# Substitutions in a nanobody against anaerobic ribonucleoside-triphosphate reductase activating protein

The target was anaerobic ribonucleoside-triphosphate reductase activating protein: MKDVFIPIEPEVKDKPAEELLVGGVTRMTTIDFPDCLSAVVFIKGCPWKCVYCQNEDLQSREMNEGDGYVSWEYIDHFLDRRKGLIDGVVFSGGEPCVDPALPDAIKRVKEKGYKIGLHTGGMYPRRLRAILPYLDWVGLDIKAPLSDEAAYEKVVRRKGAAAKVRSSLEMLLEAGVSIETRTTVHPEYHTEEQILQLARELSDAGIETYALQIYRQPRGLPEEHLLERVGSDYPHEETLKTLESLFKKFIYRRS

The starting nanobody, numbered sequentially along its chain, was: EVQLVESGGGVVQPGGSLRLSCAASGFTNGIYLRYWYRQAAGIERELIASIFDDDVTKYVDSVKGRFTISRDNSENTMYLQMNSLRAEDTGLYYCTASEEFESSSGLVKLKKYWGQGTLVTVSS

Modelled complex:
């Protein structure tokens, strides 16, 4: 009776961790994996072109010598040296699930004794399923109401995105993995009614932890790539109170 | 200008030994010698030995036990001692240096510098 229940077929040939395309690392952080002192490995590549991407320099899969790199050998050695000093490793970047070397990299880091975190937009539900048994925590980005493909497309600039994210969300909830859903919001792309709509969708699905993050201009980008700063009158206090009431844990991040 | 110059290559009999040197010049603080690569004809460069800033060393299986990487920071020189040489060790040997830096977004990255290579020929 093997394989009858959930026929998951990986269509991408896995690669060894040595082929992981890493655009950079954060060697120590307290904010990227709750209650876990961690390092962050930033994977290059993302199929989306989000209007407020914080990591535009990581969207391409191309490795330019002038942009710097991080080899797997560096990461492997670094993590051997940090045993007992940090507790976890977060895979982030553009979209980590784009990289066929991610499963092997996760396995090797897990074998060293680290907890595994993942930051993902959820656009690759089949690839997410393949690594799911290794994950200790997931930060899942929700870009717009999940029932509204047009609102999602406006933010991520790709069709069909909301359906893929709904599939990933359902999968994560069924697995019972520790999850934080989060949305970065800007008034040009998210009305307060849309924020409440997506929050109710998440609450109805059984999400316990939600973070609302106010857009802030990313460092190192040209001004023409930046949205206007968000004023203190958005969102209104009534919206924040409603969000707080919908979730067991509500986090509000305004810089 | 950062420059790396390999030396010590040559022709040697199977079972023989060679010691390669990699001399660095034009370095500022924060750049350090790290890797030896080799390249046989028609094949991609292969990482064969690594030395990290804490002097931990690592080797690929095909050279483990026969090759030893070392570094003399006072001379800005890295070495590869090659013993029990075999025909399959024939190739062009490159050294590298690495520079750690932070990107404008605050991520730690590496910049790599290459030497020109030194030829090792193992023939009977």

All structures and binding effects described here were computed, not measured.

## Step 1: Y35D and K58D

In the starting design, the first template, binder Tyr35 in CDR1 grazed target Tyr69, Ser71 and Glu73, while Lys58 in CDR2 formed salt bridges with target Asp76 and Asp80. With aspartate at both positions, predicted binding was essentially unchanged, and the template was kept. Neither aspartate made a steady contact, suggesting that the original contacts contributed little.

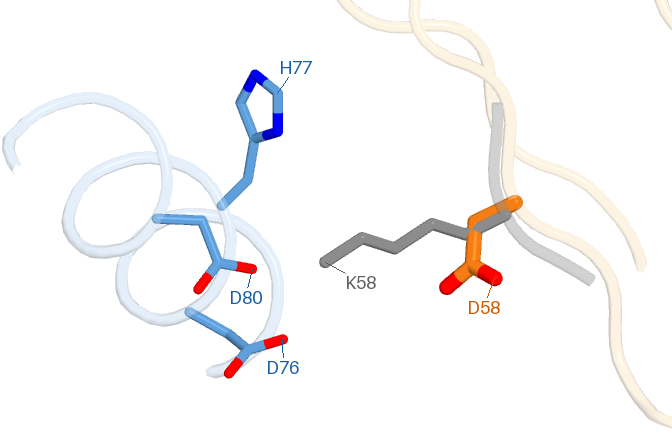
K58D is shown with the old side chain in gray, the new one in orange, and target Asp76, His77 and Asp80 in blue. The close-ups each come from a single predicted structure, whose polar contacts are dashed; some don't hold up in repeat predictions, and the text doesn't count them.

## Step 2: K109D and L110T

In CDR3, Lys109 lay against target Gly23 and Gly68 and hydrogen-bonded to the Asp67 backbone. Its neighbor Leu110 shared a backbone hydrogen bond with target Tyr69 and touched both Tyr69 and Tyr74. The modelled interface deteriorated sharply, and the pair was dropped. Neither new residue could be placed reliably, leaving the cause unresolved.

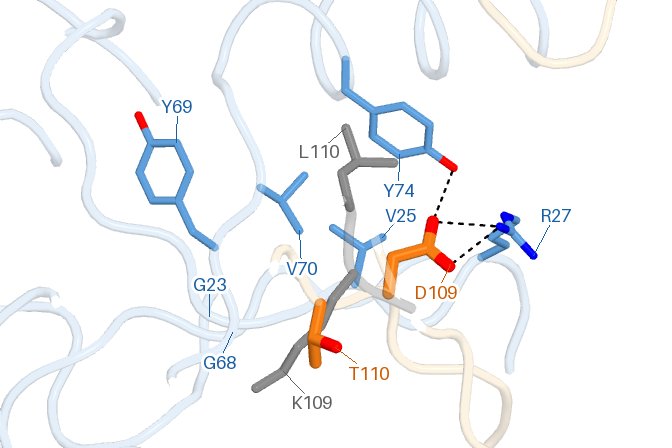
K109D and L110T are shown with target Gly23, Gly68, Tyr69 and Tyr74.

## Step 3: D54T and L107D

Binder Asp54 in CDR2 hydrogen-bonded to target His77 and formed a salt bridge with Arg81. Leu107 in CDR3 rested on the target's strand residues Gly24 and Phe42. Together, the substitutions were predicted to be highly damaging and were set aside. No dependable pose emerged to show which mattered more.

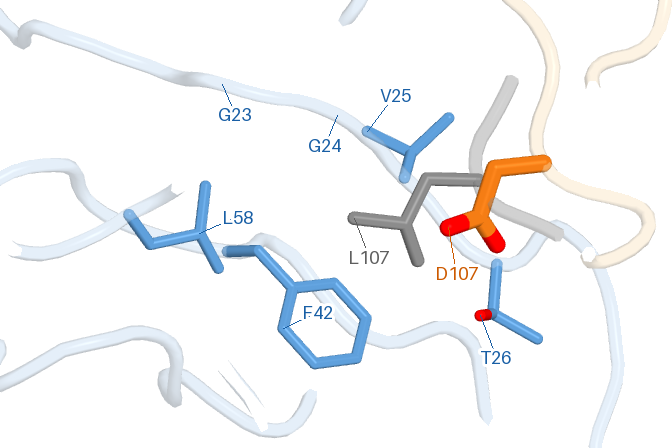
L107D is overlaid on the template's pose near target Gly24, Val25 and Phe42.

## Step 4: E100W and F101K

Glu100 in CDR3 formed a salt bridge with target Arg27 and a hydrogen bond with Tyr74, while binder Phe101 touched target Gly68. Predicted binding was greatly reduced, so the template stayed. The pose was uncertain, but removing an acid and adding a lysine near target Arg27 may have been electrostatically unfavorable.

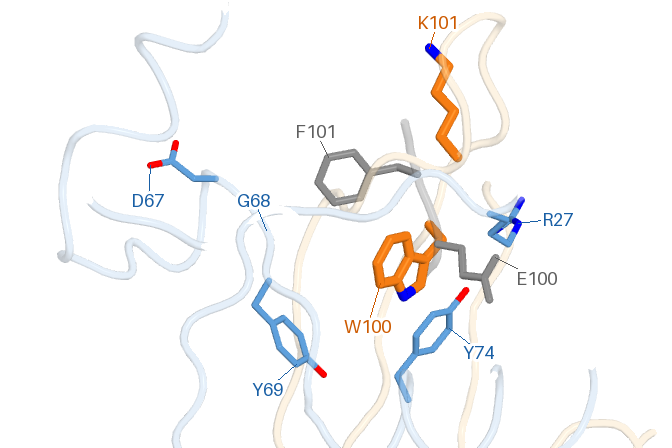
E100W and F101K are overlaid on the template's pose near target Arg27, Gly68 and Tyr74.

## Step 5: L107D

This step changed only binder Leu107, the partner of target Gly24 and Phe42. Even alone, L107D was predicted to be severely damaging, and it was discarded. Although no reliable pose resulted, a plausible reason is that a carboxylate is costly to bury against a nonpolar surface.

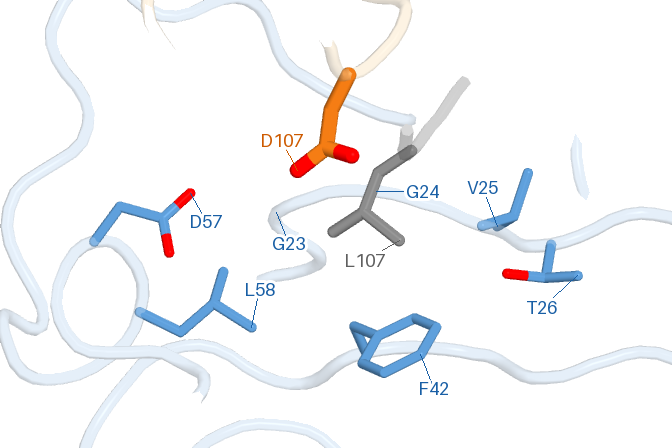
L107D alone is overlaid on the template's pose beside target Gly24, Phe42 and Leu58.

## Step 6: L110D

Binder Leu110 contacted target Tyr69 and Tyr74 and paired with the Tyr69 backbone. Aspartate was predicted to be tolerated, though it was not adopted. The packing disappeared but the backbone hydrogen bond survived, so the main chain may matter most here. This also pointed to K109D as the likelier problem in step 2, although threonine was never tested alone.

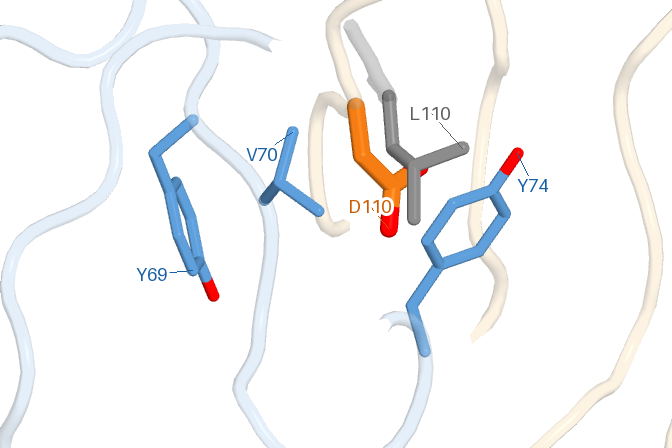
L110D is shown beside target Tyr69, Val70 and Tyr74.

## Step 7: L107F

Binder Leu107, on target Gly24 and Phe42, was next exchanged for a larger hydrophobic residue. Predicted binding was reduced, less severely than with aspartate, and leucine stayed. The ring touched target Phe42 and Leu58 but left Gly24, while binder Lys109 gained a salt bridge with target Asp57. The site appeared to select for shape as well as hydrophobicity.

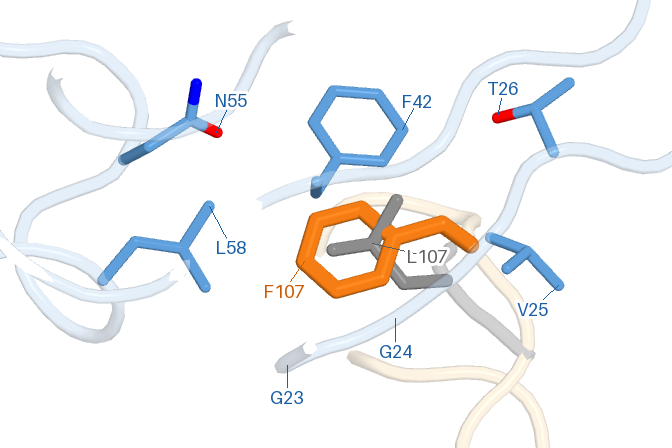
L107F is shown among target Gly24, Phe42 and Leu58.

## Step 8: D53N and S98E

Asp53 in CDR2 had no steady target contact, and Ser98 in CDR3 only brushed target Tyr69. The modelled interface improved greatly, and this variant became the template.

Glu98 hydrogen-bonded to target Tyr69, while Asn53 found no lasting partner. Binder Tyr35 and Leu110 gained packing against target Glu73 and Val70, respectively. Binder Glu100 lost its hydrogen bond to target Tyr74, and Val108 its packing against target Val25. Glutamate's longer reach may have helped, as may removing the charge at position 53, but the two were not separated.

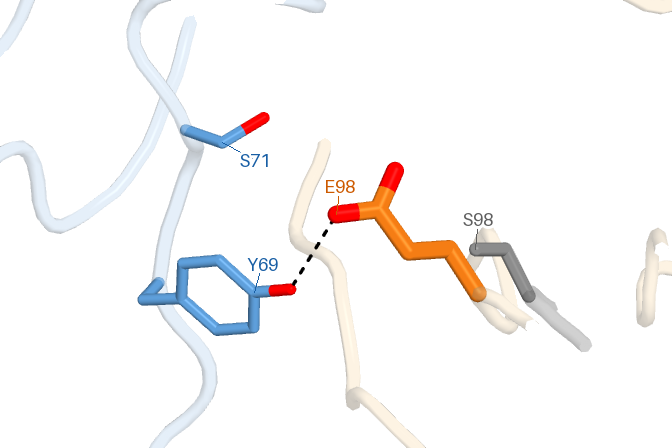
S98E is shown with target Tyr69 and Ser71.

## Step 9: V56T and S103D

Val56 in CDR2 leaned on target His77, whereas Ser103 in CDR3 had no consistent partner. Predicted binding stayed about the same, and the template was retained. Thr56, similar in shape to valine, preserved the His77 contact. Asp103 lay near the like-charged target Asp57 without an evident net penalty.

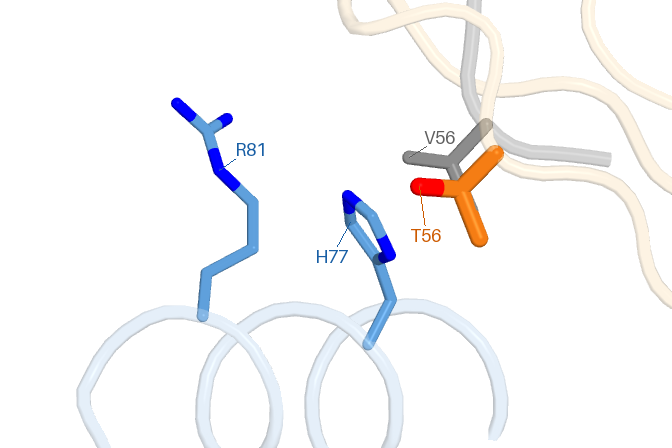
V56T is shown beside target His77 and Arg81.

## Step 10: F52D and K109V

Phe52 in CDR2 covered the target's helical Glu73 and His77. Binder Lys109 by now hydrogen-bonded to the backbones of target Gly23 and Asp67, touched Gly23 and Gly68, and formed a salt bridge with Asp57. The pair was predicted to be very damaging and was not kept.

Asp52 scarcely reached target Glu73, and Val109 retained only Gly68. Binder Leu47, Asp54 and Val56 also lost interactions with the helix. Repulsion from Glu73 and loss of the lysine's polar contacts could both have contributed.

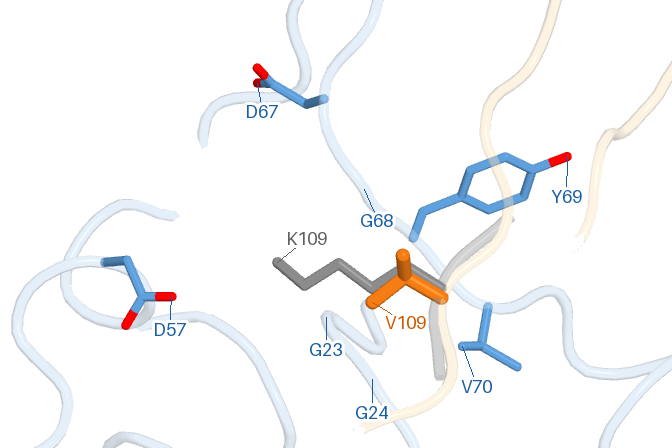
K109V is shown with target Gly23, Asp57, Asp67 and Gly68.

## Step 11: G30E and F101I

Gly30 in CDR1 made no stable target contact, and Phe101 in CDR3 now only skimmed target Gly68. Predicted binding was improved, and both substitutions entered the template.

Neither new residue engaged the target steadily. However, binder Tyr32 settled against target Tyr74 and His77, hydrogen-bonding to the latter. Framework Leu47 left target Glu73, and binder Lys58 lost its bridge to target Asp80. The benefit may have come indirectly, through loop rearrangement.

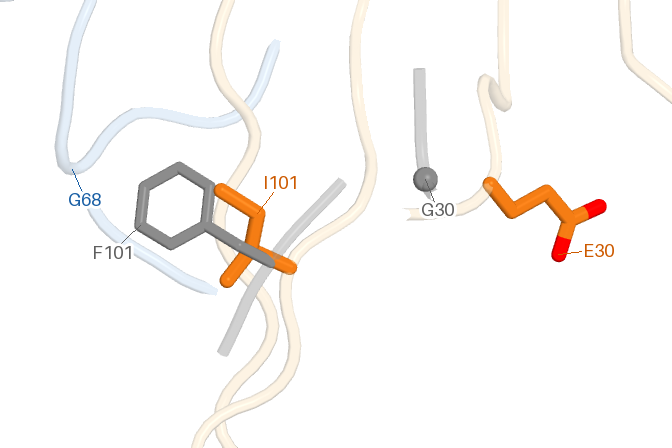
F101I and G30E are shown with target Gly68.

## Step 12: V108D

Val108 in CDR3 paired with the backbone of target Val25 and lay against Arg27 and Tyr74. With aspartate, the modelled interface deteriorated markedly, so valine remained.

Asp108 kept the backbone bond and even gained a salt bridge with target Arg27, but no longer touched Tyr74. Binder Glu100 also lost hold of that tyrosine, and Glu98 lost a hydrogen bond to target Ser71. The new charge pair and added contacts from binder Lys109 apparently could not offset these losses.

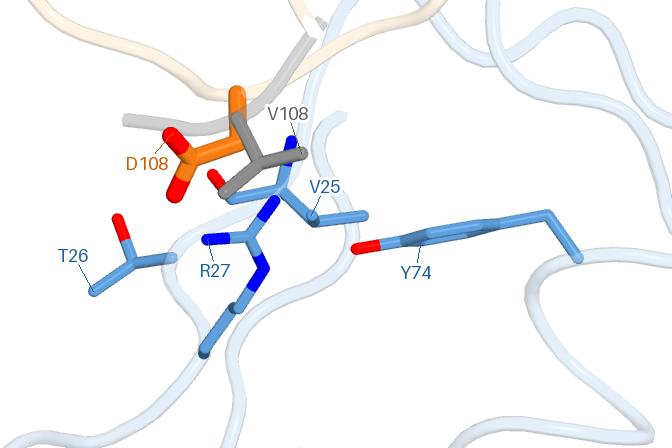
V108D is shown among target Val25, Arg27 and Tyr74.

## Step 13: L33I

Leu33 in CDR1 rested against target Glu73. Isoleucine was predicted to be advantageous and was carried forward. It kept that contact and added target Tyr74, probably because branching closer to the backbone suited the helix surface.

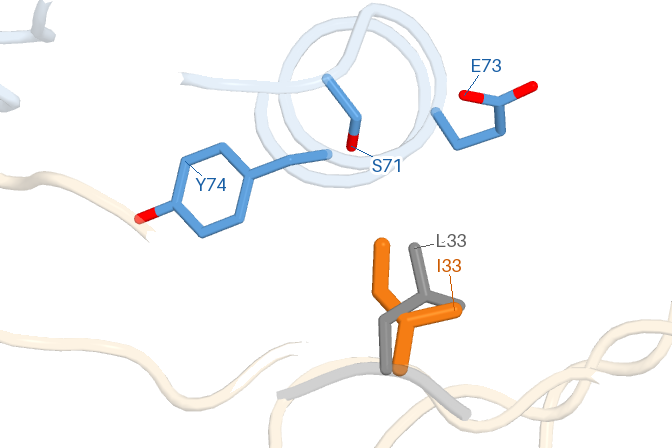
L33I is shown with target Ser71, Glu73 and Tyr74.

## Step 14: F52W

Binder Phe52, lying on target Glu73 and His77, was enlarged to tryptophan. Predicted binding was strongly reduced, and the template stood. Trp52 kept both contacts and reached target Tyr74, but binder Ile33 lost its packing on the helix and Lys58 its salt bridge with target Asp76. The larger ring probably crowded out its neighbors.

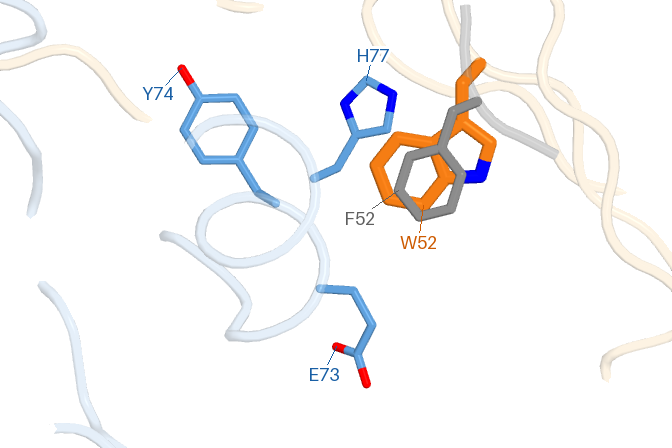
F52W is shown against target Glu73, Tyr74 and His77.

## The final design and what the target favors

The best design came from step 13 and carried G30E, L33I, D53N, S98E and F101I. Its interface was confidently modelled, and predicted binding was greatly improved over the start.

Its sequence was: EVQLVESGGGVVQPGGSLRLSCAASGFTNEIYIRYWYRQAAGIERELIASIFNDDVTKYVDSVKGRFTISRDNSENTMYLQMNSLRAEDTGLYYCTAEEEIESSSGLVKLKKYWGQGTLVTVSS

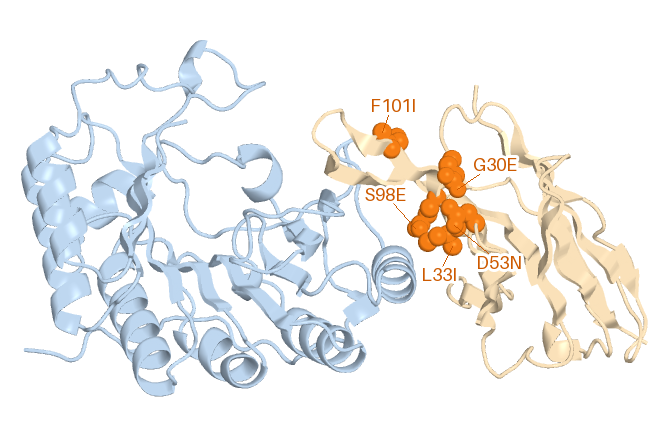
The final complex is shown with the target in pale blue, the binder in pale orange, and side chains that differ from the start as orange spheres.

Along the target's strands and loops, the predictions favored a CDR3 anchored by backbone hydrogen bonds from positions 108 and 110. They preferred leucine at 107 against target Phe42, and valine at 108 against target Arg27 and Tyr74. Paired substitutions gave less direct support for binder Lys109, for Glu100 facing target Arg27, and for Glu98 reaching target Tyr69 and Ser71.

On the target helix, the favored arrangement placed binder Tyr32, the branched Ile33 and the moderately sized ring of Phe52 over target Glu73, Tyr74 and His77.

The predictions argued against aspartate at binder positions 107 and 108, even where it formed a salt bridge, and against enlarging Leu107 to phenylalanine or Phe52 to tryptophan.